Minibinder mutations at the surface of a DUF4826 protein

The site on this target, a DUF4826 domain-containing protein from Caulobacteraceae, posed a mixed chemical problem. Aspartate and glutamate side chains lay among tryptophans and small aliphatic residues, so a binder had to cover nonpolar surface while accommodating the negative charges beside it. The starting point was a helical minibinder of 68 residues. All structures and binding effects described here were computed, and none was measured.

Target sequence: MTDQDEEAWCDARRSEVVEYLDRASLHHGEIGEWPAWHIAPYVSLWAIESVIAPGSVGWWALCGDLPTDYCAANDCRSPREAVAKIARTWLKSVAETAPDDTTLQGLGLDASLGPMLTSRANALLDWERDPAIWAEDR

Starting binder sequence: SMTWMERTREGGRVYREVTRFLQRAEAGEATAREVRAALRFIRRDRSLLGANFRIYRERAEAVLRRLE

This is the structural model for those sequences.
């Protein structure tokens, strides 16, 4: 992947986050101009400004070769924590889904995509556990 | 001291500066001194370069090996 391809990939992911949050009717401030964390072409995580506390992150949005999702930042203070929280939420959702359960429909998925969601959640947790790909906080 | 919102405003600029320099250096248009300065910058600001900072560091190191 060239540097130009990586930048274009990030731009496309940001556009998907914009469209996703519009569909979700989320009341939010600024969507970060650049990912807070990313591994092209697999995953990007975006800081989304709080409306009620300007300057603070209100939400984290995940986008890439995986379902788009978000979480509230009130119990995720870093991209690393957000990745872990979203991944664990996916695993819980898959584990709790019965054949007639609508849980995966909330992610825009039918129940037959449970294995894919599990695979993506495990990849996120593998990345979360790898200290080599996270900048040390200073 | 930078907030996450501030980091995301700076991240794209830092990414473009680093990759622009590396392209020039890989084309033979940089001195060893300039490449060493870029390495110090990459190591200092790795939180702004995301998970791929190791790739940029390795590219700079490869250029330096060719120059030295």
């Amino acid at each position: 992947m060239t540097d130009q391809d990586e930048e274009a990939w990030c731009d496309a992911r940001r556009s998907e986050v914009v469209e996703y949050l519009d569909r979700a009717s989320l009341h939010h401030g600024e969507i970060g101009e650049w990912p807070a964390w990313h591994i092209a072409p697999y995953v990007s995580l975006w800081a989304i400004e709080s409306v009620i506390a300007p300057g603070s992150v209100g939400w984290w949005a995940l986008c890439g070769d995986l379902p788009t999702d978000y979480c509230a930042a009130n119990d995720c203070r870093s991209p690393r924590e957000a990745v872990a929280k979203i991944a664990r939420t996916w695993l819980k959702s898959v584990a709790e889904t019965a054949p007639d359960d609508t849980t995966l429909q909330g992610l825009g998925l039918d129940a037959s995509l449970g294995p894919m969601l599990t695979s993506r959640a495990n990849a996120l947790l593998d990345w979360e556990r790898d200290p080599a790909i996270w900048a040390e906080d200073r | 001291s930078m907030t996450w919102m501030e980091r995301t405003r700076e991240g794209g600029r830092v990414y473009r500066e680093v990759t622009r320099f590396l392209q020039r250096a890989e084309a033979g248009e940089a001195t060893a001194r300039e490449v060493r300065a870029a390495l110090r910058f990459i190591r200092r600001d790795r939180s702004l370069l995301g998970a791929n900072f190791r790739i940029y560091r390795e590219r700079a190191e490869a250029v330096l090996r060719r120059l030295e």

In the starting model, Trp4, Met5 and Thr8 of the binder's first helix lay against a patch that included target Ala36, Ala47, Val57 and Trp60. Later residues of that helix, along with the third helix, met the acidic target residues Asp3, Glu6 and Glu7. Binder Ala51, in the loop before the third helix, rested on target Trp37 and Ile39. Each trial mutated the binder and was compared with the parent, meaning the best design up to that point.

Trial 1. Met5Lys with Gly11Phe was flagged as sharply down in predicted affinity, and the parent was retained. In the binder's first helix, Met5 had lain against target Glu30, Ala47, Glu49 and Val57. Lysine formed salt bridges with the glutamates but gave up the nonpolar contacts, while Phe11 covered target Trp34 and Ala36. The binder shifted, and its Trp4 moved from target Ala36, Trp60 and Pro79 to Gly32, Ala47 and Glu49. The new salt bridges apparently did not compensate for this disruption, which could have come from either mutation.

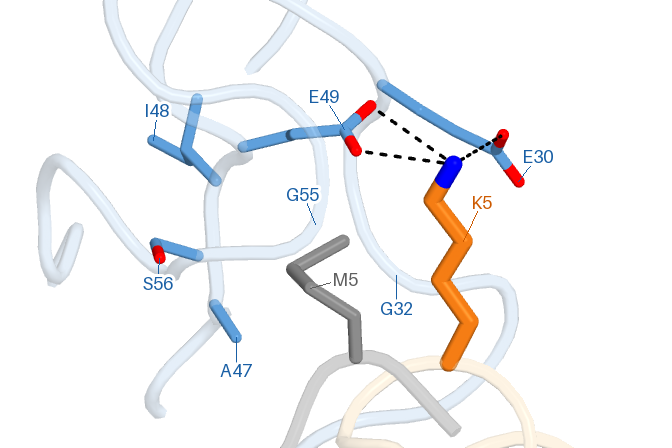
Met5Lys near target Glu30, Ala47 and Glu49, with the old side chain in gray, the new one in orange and target residues in blue. These views use one predicted model apiece and draw its polar contacts as dashes; the text follows the consensus of the predictions, so the two can differ.

Trial 2. For the Asn52His variant, predicted binding strength seemed level with that of the parent, which was kept. Histidine at this third-helix position preserved the asparagine's hydrogen bond to target Glu6 and added packing against target His38. However, binder Ala51 lost contact with target Trp37 and Ile39, and binder Tyr15 with target Glu6. The gain and losses may have cancelled.

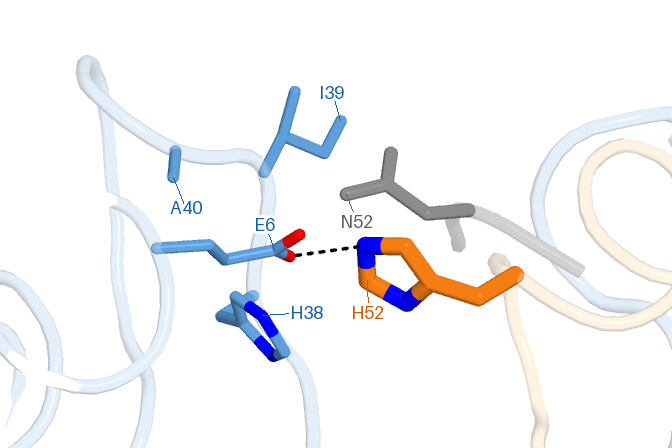
Asn52His beside target Glu6, His38 and Ile39.

Trial 3. Should Ala51Asp be made, recognition of the target was predicted to deteriorate greatly, so it was not adopted. The binder's loop alanine had sat against target Trp37 and Ile39, whereas aspartate only grazed target His38, Ile39 and Ile133. Since the same packing had been lost harmlessly in trial 2, the likelier cost was placing a carboxylate, which prefers water, in largely nonpolar surroundings.

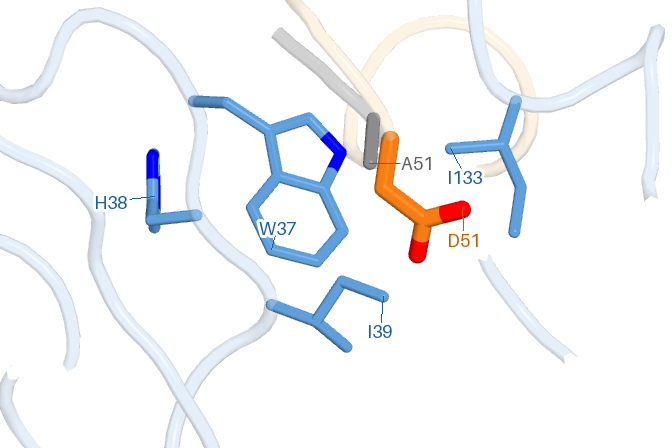
Ala51Asp among target Trp37, His38, Ile39 and Ile133.

Trial 4. The Thr19Arg mutant was classified as neutral in predicted affinity and was set aside. This first-helix residue exchanged packing on target Asp3 for a salt bridge with target Glu7. Binder Tyr15 and Asn52 gained contacts with target His38, and binder Ala51 a backbone hydrogen bond with target Ile133. Against this, binder Thr8 lost its contacts with target Gly32 and Trp34, and Tyr15 its hydrogen bond to the target Asp3 backbone. The added charge appeared to redistribute contacts without net benefit.

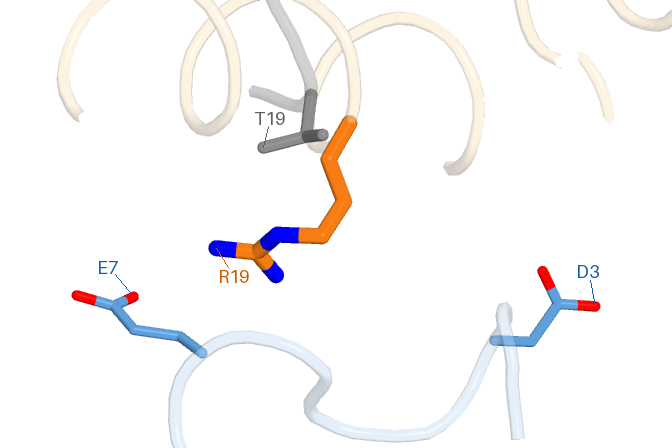
Thr19Arg with target Asp3 and Glu7.

Trial 5. Thr8Asn with Arg9His was flagged as far down in predicted affinity, leaving the parent in place. In the first helix, binder Thr8 had fitted against target Gly32 and Ala36 and shared a backbone hydrogen bond with target Trp34. Binder Arg9 had formed a salt bridge with target Glu30. The variant could not be placed reliably on the target, so its contacts were unknown. Removing threonine's methyl group or arginine's charge could each have contributed.

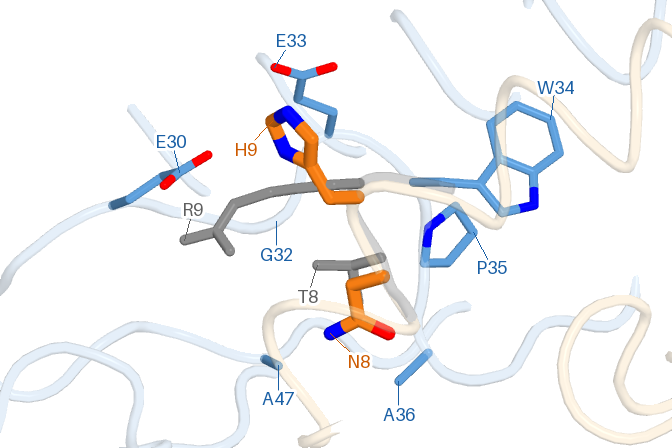
Thr8Asn and Arg9His near target Glu30, Gly32, Trp34 and Ala36.

Trial 6. Modelled binding strength for the Phe53Ile variant was about equal to the parent's, and the mutation was not kept. Phe53, in the binder's third helix, had only brushed target Ala132, and isoleucine made no lasting contact. The aromatic ring evidently offered little to the interface.

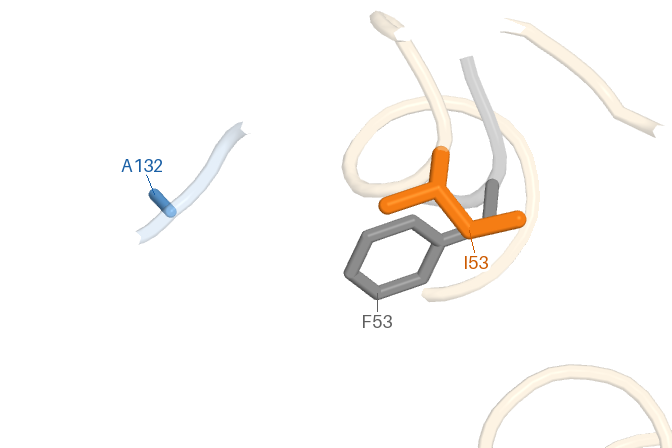
Phe53Ile near target Ala132.

Trial 7. With Thr8Asp, recognition of the target was expected to deteriorate severely, and the parent stood. No dependable binding arrangement emerged, and this time position 8 alone was responsible. Threonine had sat close to target Gly32, Ala36 and the Trp34 backbone. Aspartate probably suited that space poorly, being charged, lacking a methyl group and lying near target Glu33.

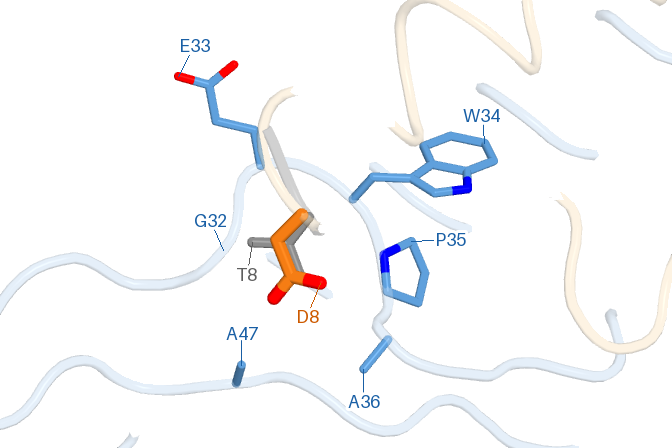
Thr8Asp beside target Gly32, Glu33, Trp34 and Ala36.

Trial 8. The Gly12Gln mutant was classed as affinity-neutral in the prediction and was not carried forward. Glycine, in the first helix, had scarcely reached target Trp34, and glutamine packed against it. Meanwhile, packing was lost between binder Thr8 and target Gly32, and between binder Arg16 and target Glu7. There seemed to be room for a longer side chain, but no net reward.

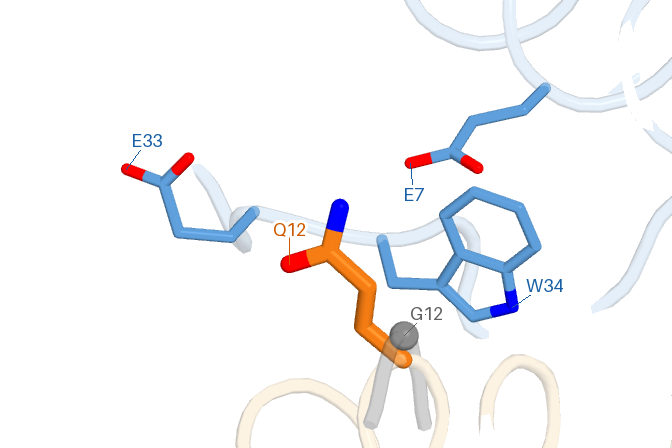
Gly12Gln with target Glu7, Glu33 and Trp34.

Trial 9. Thr8Met with Gly12Met was flagged as steeply down in computed affinity and was discarded. The model gave no trustworthy placement for a binder with methionines at these positions, which had faced target Gly32, Trp34 and Ala36. Because position 12 had accepted glutamine, crowding at position 8 was the more plausible cause, although neither methionine was tested alone.

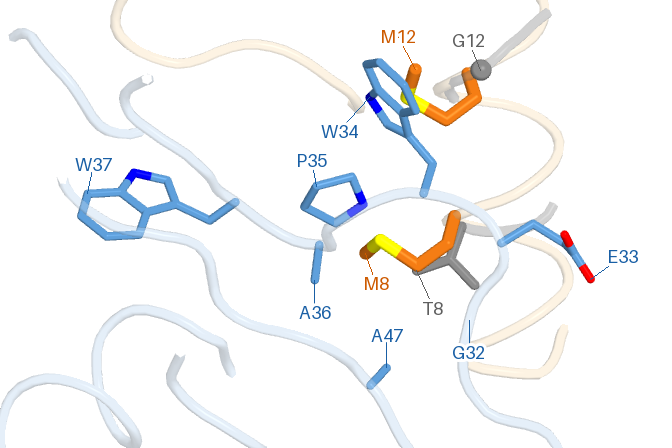
Thr8Met and Gly12Met, with the variant laid onto the parent's pose, near target Gly32, Trp34 and Ala36.

Trial 10. For the Asn52Asp variant, predicted binding appeared weaker than for the parent, which was retained. The binder's asparagine had hydrogen-bonded to target Glu6. Aspartate has nearly the same shape but cannot donate that bond, and it placed a negative charge close to the glutamate. Repulsion and the missing donor would explain why it fared worse than histidine.

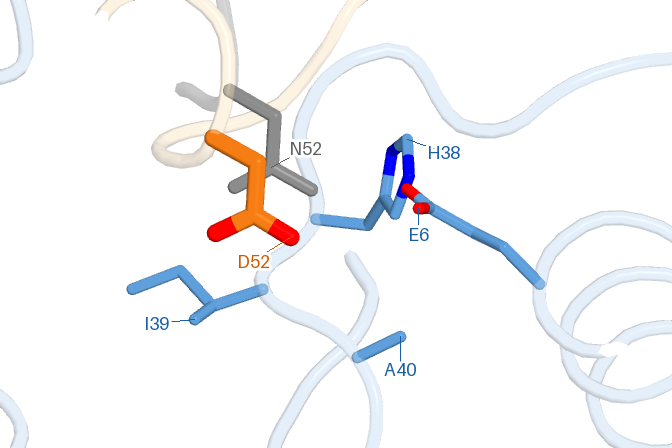
Asn52Asp next to target Glu6 and His38.

Trial 11. Were Gln23Leu made, recognition of the target was predicted to decline, so the parent was kept. Gln23, late in the binder's first helix, had hydrogen-bonded to target Asp3, which leucine hardly reached. New packing between binder Arg54 and target Ala132 did not make up the difference. The target carboxylate presumably favored a polar partner here.

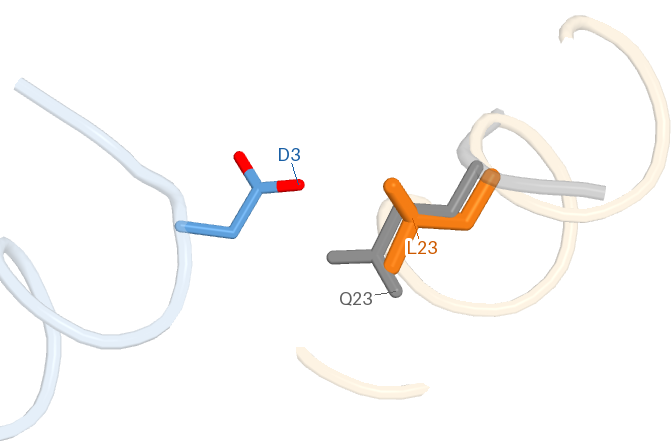
Gln23Leu beside target Asp3.

Trial 12. The Trp4Phe and Arg54His double mutant was classified as strongly affinity-reducing in the model and was dropped. Binder Trp4 had spanned target Ala36, Trp60 and Pro79. The smaller phenylalanine kept Trp60 and Pro79 and reached Ser78, but lost Ala36. Position 54, in the third helix, only skimmed target Ala132 and Ile133 with either side chain. Poorer coverage at position 4 was therefore the likelier explanation, though it was not isolated.

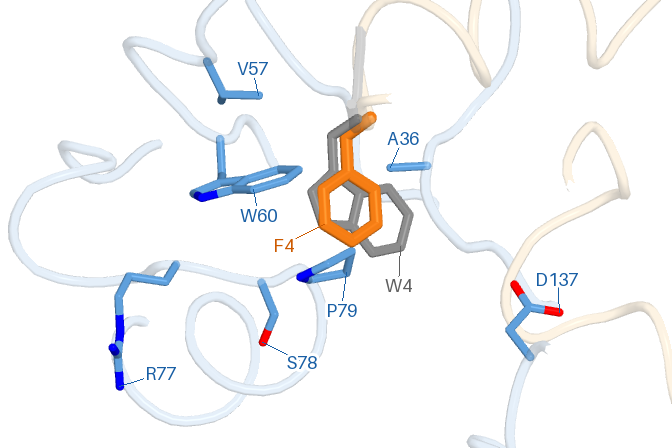
Trp4Phe among target Ala36, Trp60, Ser78 and Pro79.

Trial 13. Trp4Leu with Ala51Tyr was flagged as markedly down in predicted affinity, and the parent again stood. Leucine touched target Val57 and Trp60 but neither Ala36 nor Pro79, and neighboring binder Met5 lost target Glu30. Tyr51 kept target Ile39 and exchanged Trp37 for Ile133, while binder Asn52 gained a hydrogen bond to target His38. The result fitted a need for a large ring at position 4, but the bulky tyrosine could also have been costly.

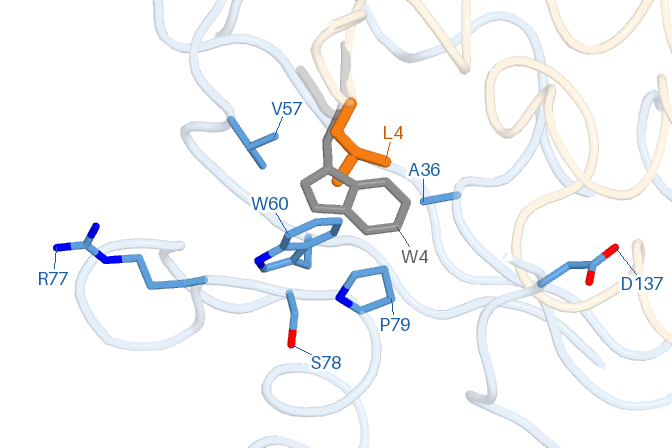
Trp4Leu near target Ala36, Val57, Trp60 and Pro79.

Trial 14. Computed binding strength for the Phe53Met and Arg59Lys variant was lower than for the parent, and neither mutation was kept. Neither new third-helix residue held a stable contact, so the salt bridge from binder Arg59 to target Asp3 disappeared. The binder also shifted, separating its Ala51 from target Trp37 and its Tyr56 from target Glu6. Position 53 had already tolerated isoleucine, which suggested, without proving, that lysine could not substitute for arginine's longer, forked side chain.

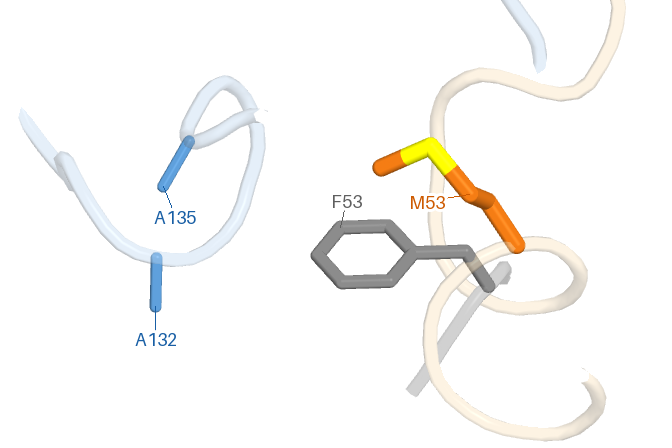
Phe53Met with target Ala132 and Ala135.

Trial 15. With Tyr15Trp, recognition of the target was predicted to improve, and this variant became the parent. In the binder's first helix, tyrosine had packed against target Glu6 and Trp34 and hydrogen-bonded to the Asp3 backbone. Tryptophan gave up that bond but lay against target Asp3, Glu6, Glu7 and Trp34. Acidic side chains have nonpolar stems, and covering these with a broader ring probably outweighed the lost hydrogen bond.

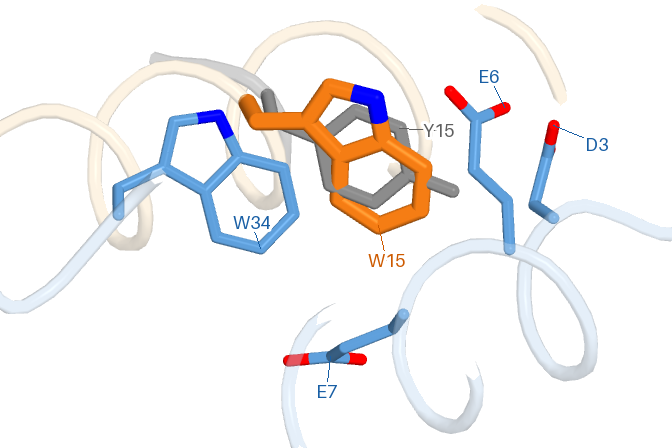
Tyr15Trp against target Asp3, Glu6, Glu7 and Trp34.

Trial 16. The Asp45Asn and Asn52Gln double mutant was classified as affinity-enhancing in the prediction and became the next parent. In the Trp15 background, binder Asn52 had only grazed target Ile39. The longer glutamine packed against target His38 and hydrogen-bonded to its backbone. Binder Ala51 gained a backbone hydrogen bond with target Ile133, although binder Arg16 lost target Glu7 and binder Thr8 lost target Gly32. Position 45, in the second helix, made no persistent contact either way, but removing its negative charge may have helped near an acidic target. The two contributions could not be separated.

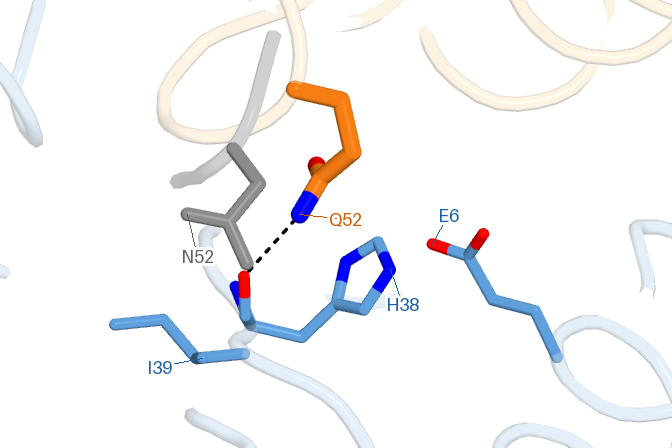
Asn52Gln beside target Glu6, His38 and Ile39.

Trial 17. Gln52Asn with Tyr56Phe was flagged as flat in predicted affinity, so Gln52 and Tyr56 stayed. Asparagine lost the hydrogen bond to the target His38 backbone, and phenylalanine, lacking a hydroxyl, lost the one to target Glu6. Binder Met5 also left target Val57. In return, binder Arg16 recovered its salt bridge with target Glu7 and binder Ala51 packed on target Ile39. These gains may have offset the losses, and the result cautioned against crediting trial 16 to glutamine alone.

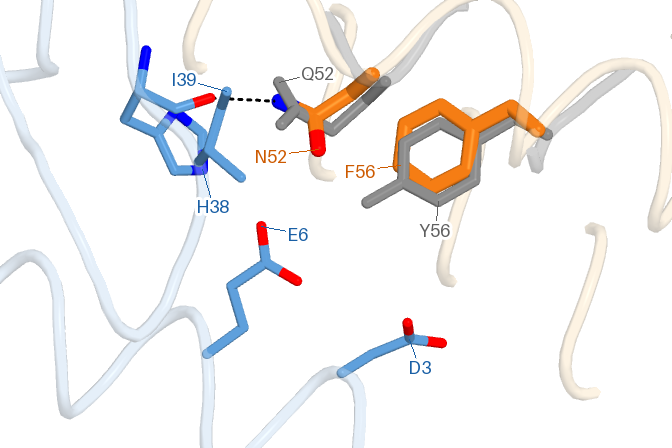
Gln52Asn and Tyr56Phe near target Asp3, Glu6, His38 and Ile39.

Trial 18. For the Phe41Arg variant, predicted binding strength seemed unchanged from the parent, which was retained. Neither side chain at this position in the binder's second helix engaged the target consistently. Positive charge away from the interface thus brought no evident advantage.

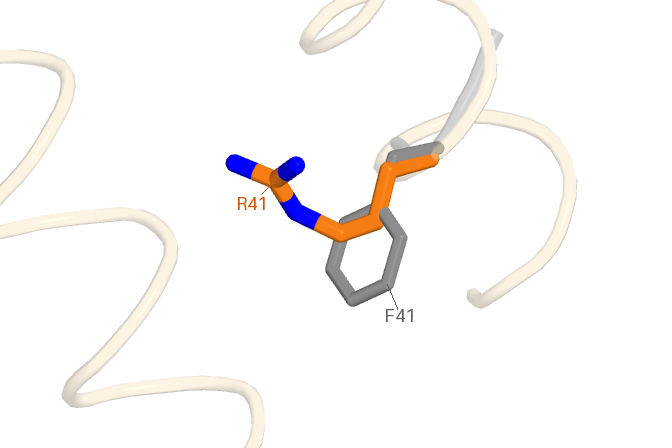
Phe41Arg, with no target residue close enough to be drawn.

The best design overall was that of trial 16, carrying Tyr15Trp, Asp45Asn and Asn52Gln. It was predicted to bind far better than the starting design, and its interface was modelled with confidence.

Final binder sequence: SMTWMERTREGGRVWREVTRFLQRAEAGEATAREVRAALRFIRRNRSLLGAQFRIYRERAEAVLRRLE

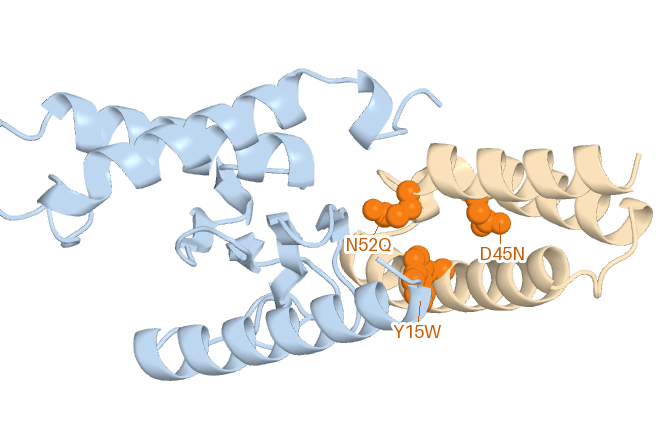
The final complex, with the target in pale blue, the binder in pale orange and side chains that differ from the start as orange spheres.

Taken together, the predictions favored broad packing at both ends of a stretch of the binder's first helix. Trp4 covered target Ala36, Val57, Trp60, Ser78 and Pro79, and Trp15 covered target Asp3, Glu6, Glu7 and Trp34. Between them, the favored binder residues were nonpolar Met5, compact Thr8 against target Ala36, and Arg9 paired with target Glu30. The evidence for positions 4, 5 and 9 came only from double mutants.

Elsewhere, the predictions favored hydrogen-bond donors facing target Asp3, namely binder Gln23 and probably Arg59. They also favored a small, uncharged residue at binder position 51, near target Ile133, and an uncharged polar one at 52, near target His38. Binder positions 12, 19, 41, 53 and 56 each tolerated a substitution. The changes to avoid were aspartate at 8, 51 or 52, leucine at 23, and probably a smaller residue at 4 or a bulkier one at 8. Extra salt bridges that came at the expense of existing packing gave no predicted gain.